# Substitutions in a nanobody against an Owenweeksia protein

The target was a putative transcriptional regulator from Owenweeksia hongkongensis, possibly a single domain of it: MVRTGKIKALREQNEMTQEVLADFLNVSQPTYARMESGRQKLRVEQLFLLAHVFRVKPIELIDLSNVL

The starting nanobody was: QVQLVESGGGSVQAGGSLRLSCAASGYTNNVLAYGWFRQAPGKEREGVAALRTVEGSTYYADSVKGRFTVSLDNAKNTVYLQMNSLKPEDTALYYCAAGQIKRKLILLPGAWAYWGQGTQVTVSA

Predicted starting complex, target first:
């Protein structure tokens, strides 16, 4: 499960726009908005790119509490 | 609040080489691109080379392709511009810039948030 709320918080803390992150992910801004709101799934590669952009470990963007 | 300090400028004869350095300090974690710009007397500031930090993509003005190389040392937060085969037309004040820049705007000076003071490059015939 992707922590889309944390992704939004990290983007805002770093003063980044959805448009800039969409450009880095090579998607449209509306597509990024759907991904950040949880209405569209992120691919694994996109998650790793966001982790790299935010300088966090990918595991910090994943909620594993419900795996078990 | 990113601070940028350029160094490595100087005078060189045509055909020579110089390496410019740009040390970035302060809050660099949200910097997504570094760029090199130049301004000759009486001319507008123009994009020379740029690098995006995440994917490592590089961008060059047509006038410098094949002669200039931009690179980043992440451990030192230092951006380099290797300038080979210098021409008198390359004479300018060279600036380092940092920001969060989309690909289409990467060589446009108006899109960049942080700037250094510049280092002079003079190429004599």
């Amino acid at each position: 499960m992707v922590r889309t709320g944390k992704i939004k918080a990290l983007r805002e803390q770093n003063e980044m726009t959805q448009e800039v992150l969409a450009d880095f992910l090579n998607v449209s801004q509306p597509t990024y908005a759907r991904m950040e709101s949880g209405r569209q799934k992120l691919r694994v590669e996109q998650l790793f790119l966001l982790a790299h952009v935010f300088r966090v470990k990918p595991i910090e963007l994943i909620d594993l509490s419900n795996v078990l | 609040q990113v601070q940028l300090v350029e160094s490595g400028g100087g005078s060189v004869q045509a055909g020579g080489s110089l390496r410019l350095s740009c040390a970035a300090s302060g809050y660099t974690n949200n910097v997504l691109a570094y760029g090199w710009f130049r301004q000759a007397p009486g001319k507008e500031r123009e994009g020379v080379a740029a690098l995006r930090t995440v994917e490592g993509s590089t961008y060059y003005a047509d006038s410098v392709k094949g002669r200039f190389t931009v690179s980043l040392d992440n451990a030192k937060n230092t951006v380099y511009l290797q300038m080979n085969s210098l021409k008198p037309e390359d004479t300018a004040l060279y600036y380092c810039a940092a920001g969060q820049i989309k690909r289409k705007l990467i060589l446009l000076p108006g899109a960049w948030a942080y700037w250094g003071q510049g280092t002079q490059v003079t190429v004599s015939a």

The site combined a nonpolar patch (target M16, V20, F24 and V53) with polar neighbours, including N14, E19, D23, N26 and R55. The nanobody met it with all three binding loops, CDR1, CDR2 and CDR3. Numbering runs sequentially along each chain, without an antibody scheme.

All structures and binding outcomes here came from computation, not measurement. Each trial made substitutions in the parent, the best binder so far, and was compared with it.

## Trial 1: N29L/A111L

Predicted affinity fell. In CDR1, N29 had rested against target R55 and hydrogen-bonded to it through its own backbone, while A111 in CDR3 had no lasting contact. The variant could not be placed reliably, leaving the cause open.

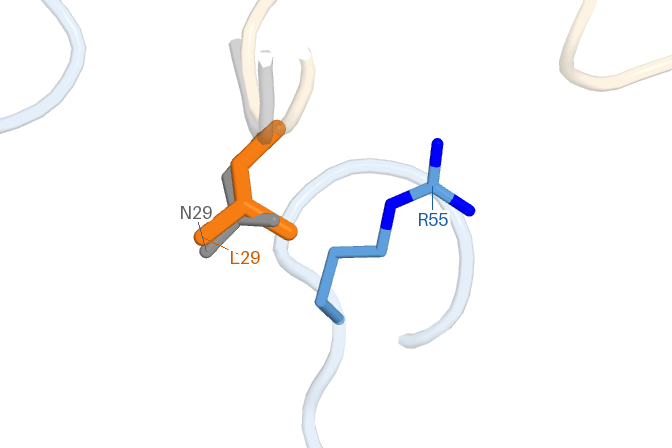
N29L beside target R55, with the old side chain gray, the new one orange and target residues blue. Dashes in these pictures mark polar contacts in a single prediction; the discussion ignores those that don't recur across predictions.

## Trial 2: N29L/L32V

This pair lowered predicted affinity sharply. L32 in CDR1 had lain against target M16 and F24, which the shorter valine may struggle to reach. However, the binding geometry was uncertain, and N29L, removing a polar group beside target R55, could also have contributed.

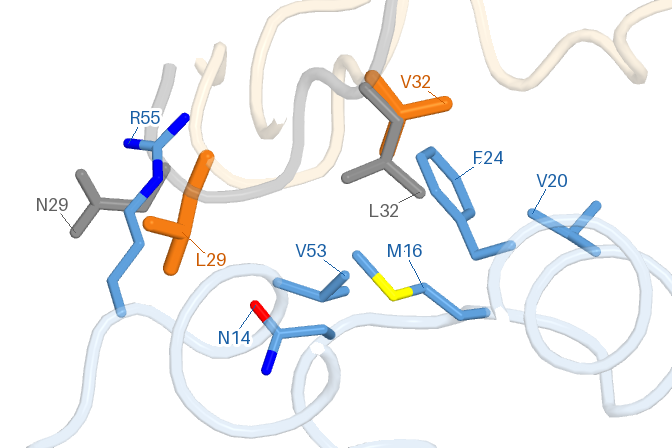
L32V and N29L near target M16, F24 and R55.

## Trial 3: N29Q/N30Q

Predicted affinity rose, and this variant became the parent. Q29 still leaned on target R55, though without the backbone hydrogen bond. Position 30 traded its contacts with target N14 for a hydrogen bond to target E15. The longer amides may have suited this polar edge, but their contributions were not separated.

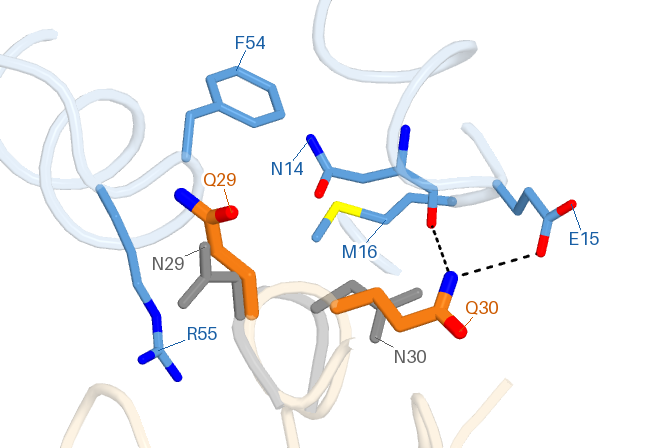
N30Q and N29Q near target N14, E15 and R55.

## Trial 4: L32N/V54Y/E55S

The result was a steep fall in predicted affinity. In CDR2, V54 had nestled against target F24, H52 and V53, with E55 also touching F24. No dependable pose emerged, but a polar residue at 32 and a bulky ring at 54 plausibly disturbed the nonpolar fit.

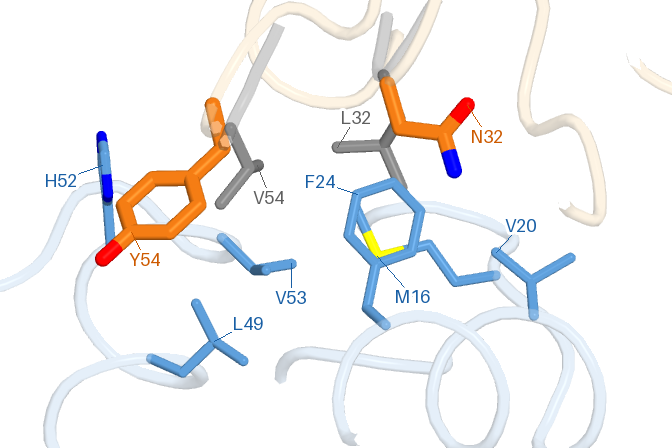
V54Y and L32N, laid onto the parent's pose, near target M16, F24, H52 and V53.

## Trial 5: E55G/A111K

With these substitutions predicted affinity rose, and both were carried forward. G55 gave up the contact with target F24, position 111 still had no steady partner, and binder K102 stopped packing against target E19. The contacts did not explain the gain, although removing an acid near target D23 might have eased repulsion.

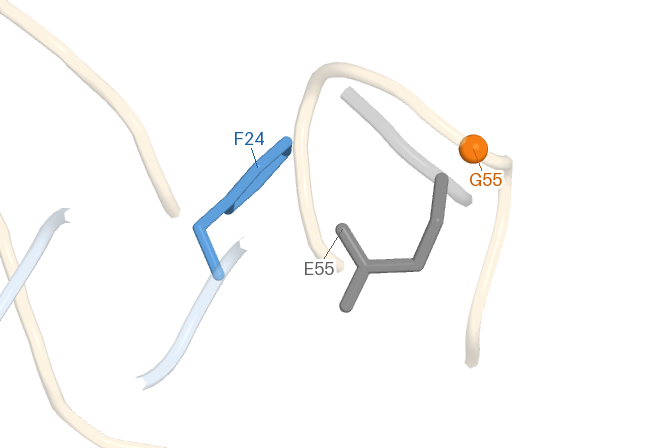
E55G beside target F24.

## Trial 6: L32W/Q100Y

Predicted affinity dropped a long way. Both original residues had touched target M16, and Q100 in CDR3 had also hydrogen-bonded to the backbone of target N14. Two aromatic rings may have crowded this spot, though the model gave no trustworthy arrangement.

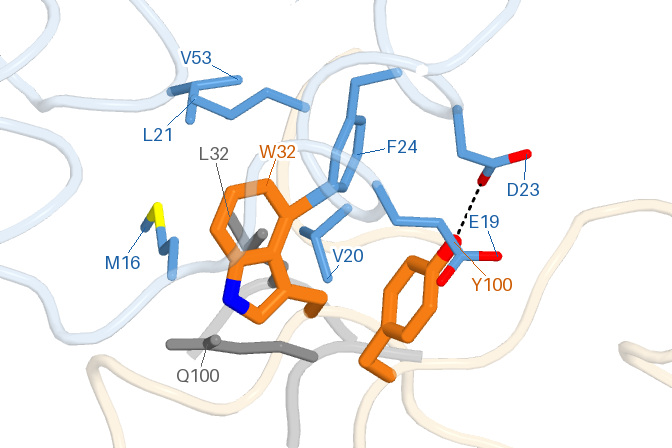
L32W and Q100Y near target M16, V20 and F24.

## Trial 7: V31A/R52K/Q100N

Here predicted affinity fell heavily. V31 in CDR1 had only grazed target R55, but R52 in CDR2 had formed a salt bridge with target D23 and lain against F24. Shortening both 52 and 100 may have put their partners out of reach; the pose was too uncertain to tell.

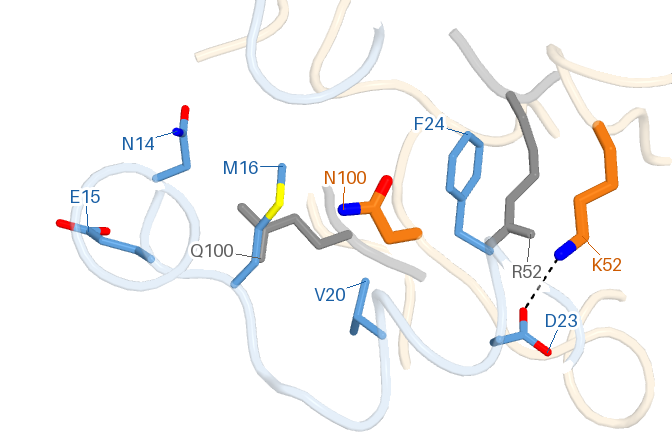
Q100N and R52K near target N14, M16, D23 and F24.

## Trial 8: R52Y/R103T

A large fall in predicted affinity followed. R103 in CDR3 had held target D23 through a salt bridge, packing and hydrogen bonds involving both backbones, and had hydrogen-bonded to target N26. The variant found no convincing placement, perhaps because both arginines pairing with D23 were gone.

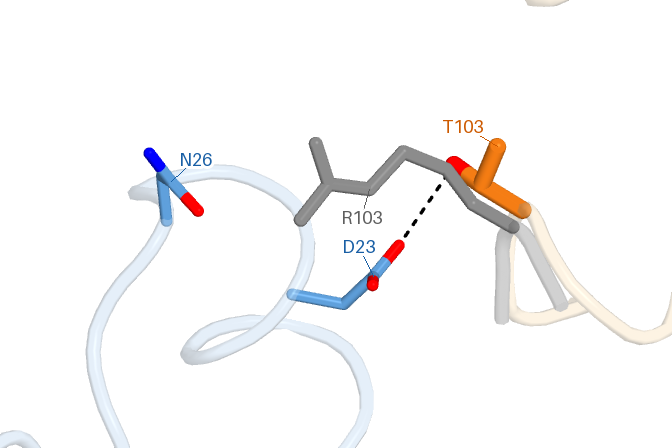
R103T beside target D23 and N26.

## Trial 9: L32Y/R52K

Predicted affinity again fell far, and the pose was unresolved. Tyrosine added bulk where leucine had met target M16. Lysine kept the charge facing target D23 but lacked arginine's flat guanidinium group, which can lie against a ring such as target F24. Either could have mattered.

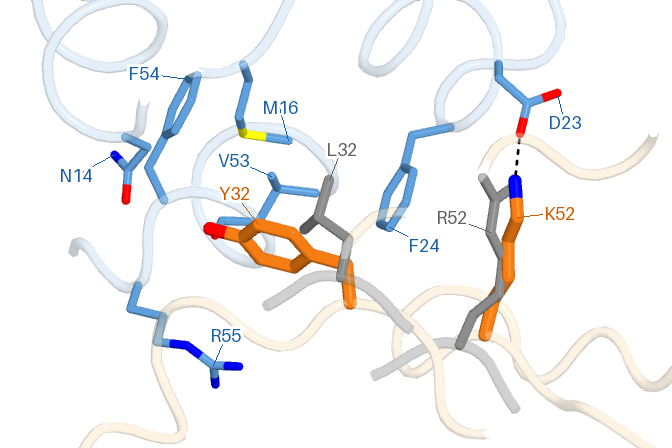
L32Y and R52K near target M16, D23 and F24.

## Trial 10: Y27F/V54L

This variant lost much predicted affinity. Y27 in CDR1 had hydrogen-bonded to target N14, and phenylalanine lacks its hydroxyl. Leucine may also have been too large for valine's place against target F24, H52 and V53. Without a reliable structure, both remained conjectures.

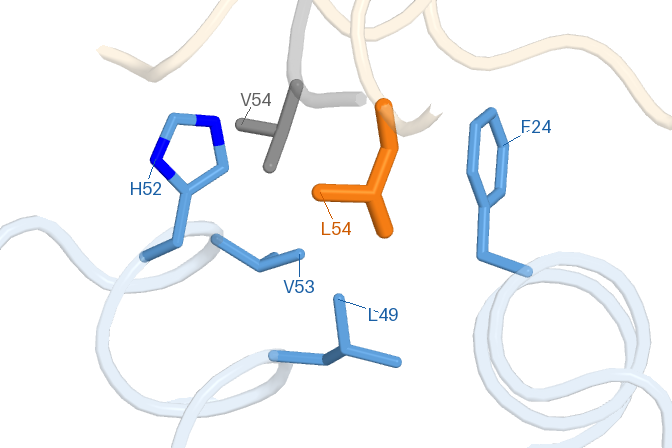
V54L near target F24, H52 and V53.

## Trial 11: Y27F/L32D

The fall in predicted affinity was large. Besides removing the hydroxyl near target N14, this pair put a charge where leucine had touched target M16. Burying aspartate is generally costly, though the variant's position on the target remained unclear.

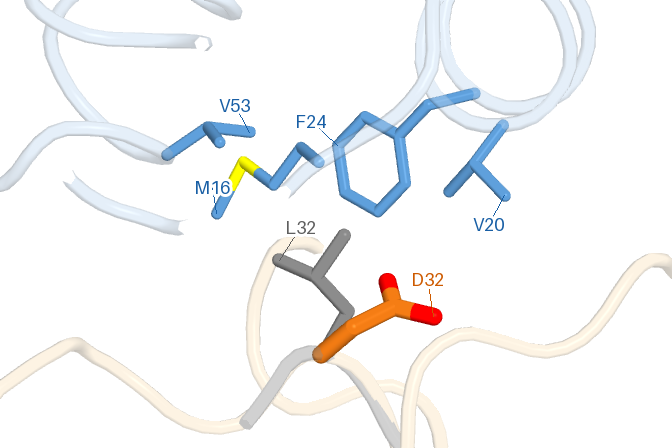
L32D, laid onto the parent's pose, near target M16, V20 and F24.

## Trial 12: V31Q/K102S

Predicted affinity fell markedly. Q31 lost valine's faint touch on target R55, while S102 in CDR3 still met target D23, without lysine's charge or long carbon chain. Binder Q29 and Q30 gained contacts, but the hydrogen bonds from binder Y27 to target N14 and binder T28 to target R55 vanished. That CDR1 rearrangement may have been costly.

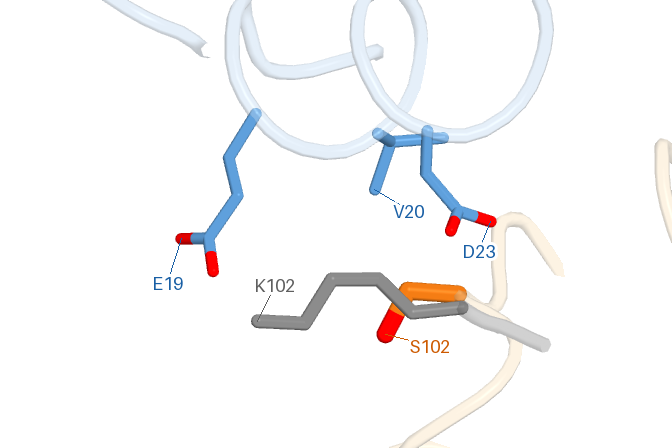
K102S near target E19, V20 and D23.

## Trial 13: Y27R/L32G/R103K

These substitutions sent predicted affinity far down. They replaced the tyrosine bonded to target N14, deleted the side chain against target M16 and shortened the residue gripping target D23. With no credible pose, the loss could not be assigned.

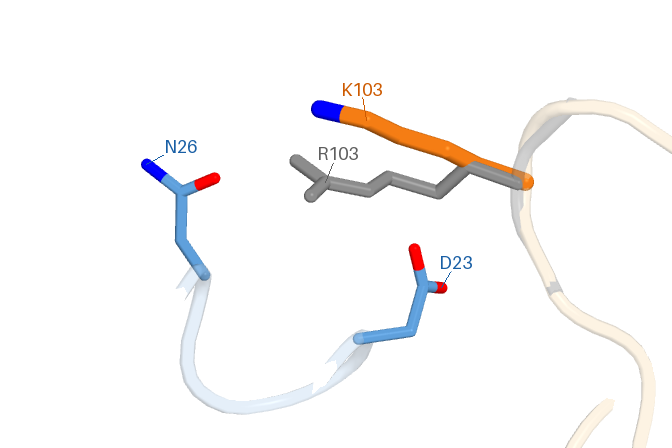
R103K, laid onto the parent's pose, beside target D23 and N26.

## Trial 14: Q30M/L32Y/R52S

Predicted affinity declined steeply. The binder shifted, with M30 only brushing target E15 where Q30 had rested on N14. Y32 kept contact with target M16 and hydrogen-bonded to the N14 backbone, but S52 reached neither target D23 nor F24, and binder V54 left target H52. New bonds from binder Y27 and Q100 to target E15 apparently could not compensate.

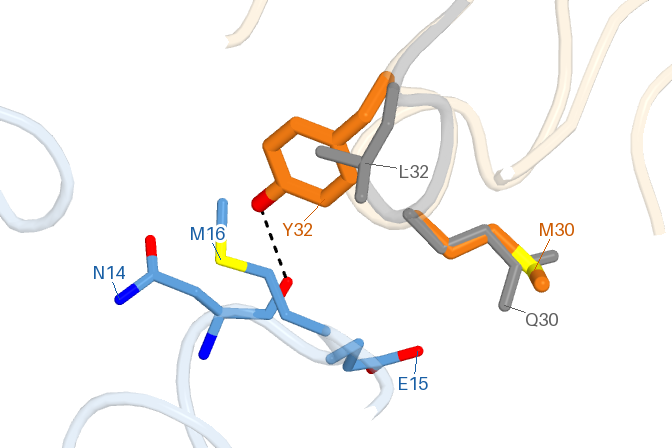
L32Y and Q30M near target N14, E15 and M16, with the old binder laid onto the new pose.

## Trial 15: R52G/R103K

Once more, predicted affinity fell greatly. K103 preserved the salt bridge to target D23 and the hydrogen bonds to D23 and N26, whereas G52 lost both D23 and F24. This suggested that losing R52 was the larger cost, although binder Y27 also lost its bond to target N14.

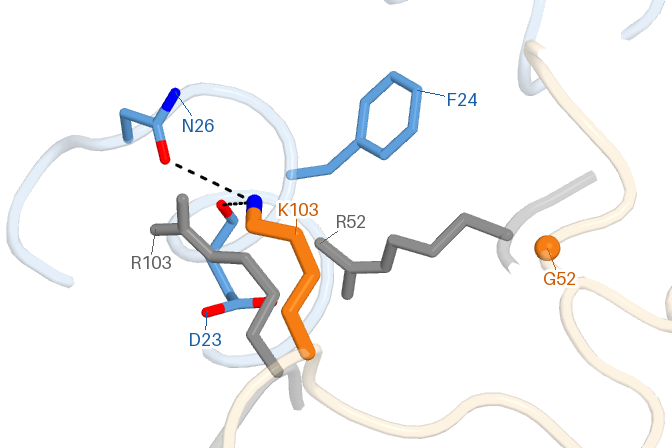
R103K and R52G near target D23, F24 and N26.

## Trial 16: Y27G/V31L/L32Y

This CDR1 combination brought a deep drop in predicted affinity. Glycine removed the side chain bonded to target N14, while larger residues replaced those near target R55 and M16. The loop may have been distorted, but no reliable complex was obtained.

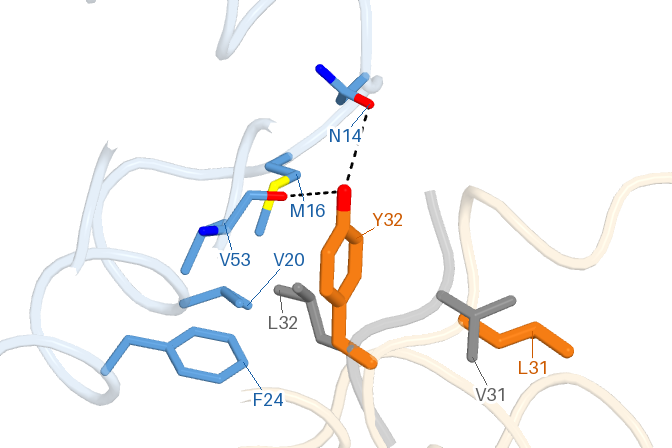
L32Y and V31L near target N14, M16 and F24.

## Trial 17: I101L/K102Y

Predicted affinity ended far below the parent's. I101 in CDR3 had made no persistent contact, and K102 had lain against target D23. A rigid ring may have fitted poorly there, though the uncertain pose left I101L a possible cause too.

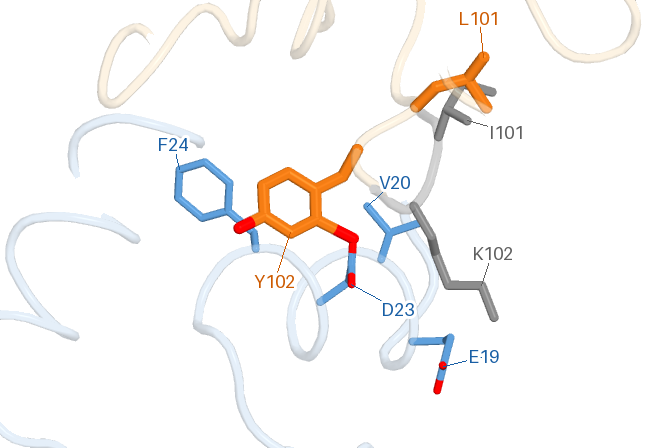
K102Y and I101L near target E19, V20 and D23.

## Trial 18: K102L/L105D/L108N

Predicted affinity rose, and all three substitutions were kept. L102 lay against target E19, V20 and D23, where lysine had packed only against D23, suggesting that a medium-sized aliphatic group suited this helix face. CDR3 positions 105 and 108 had no steady target contact before or after, but making them polar could have helped indirectly.

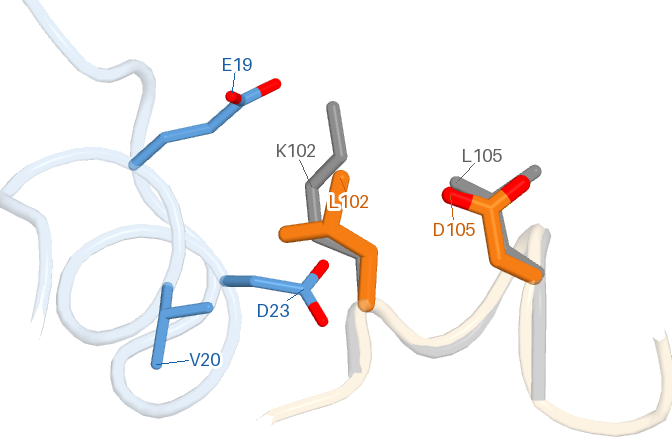
K102L and L105D, with target E19, V20 and D23.

## What this target wants from a binder

The best design carried N29Q/N30Q/E55G/K102L/L105D/L108N/A111K, with a confidently modelled interface and predicted affinity far above the start: QVQLVESGGGSVQAGGSLRLSCAASGYTQQVLAYGWFRQAPGKEREGVAALRTVGGSTYYADSVKGRFTVSLDNAKNTVYLQMNSLKPEDTALYYCAAGQILRKDILNPGKWAYWGQGTQVTVSA

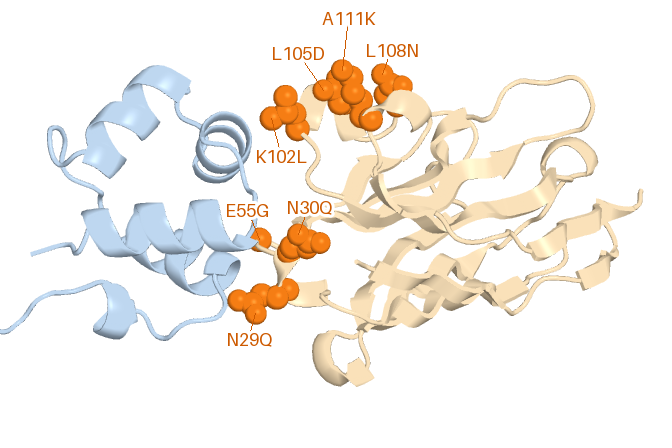
The whole final complex, with the target pale blue, the binder pale orange and side chains that differ from the start as orange spheres.

The predictions favored compact aliphatic side chains in the centre: binder L32 on target M16 and F24, binder V54 on target F24, H52 and V53, and binder L102 on target E19, V20 and D23. They also favored positive charge at target D23, supplied by binder R52 and R103, the latter also reaching target N26.

At the edge, the models favored hydrogen-bonding groups. Binder Y27 and Q100 engaged target N14, the backbone of binder T28 bonded to target R55, and binder Q29 bonded to the target F54 backbone while resting on R55.

The predictions disfavored every variant that replaced binder Y27, V31, L32, R52, V54, Q100 or R103, and those with serine or tyrosine at 102. Because substitutions always came in groups, none was convicted alone. On balance, the predictions favored avoiding bulk, polarity or gaps at 32 and 54, keeping both arginines, and adjusting the residues around them.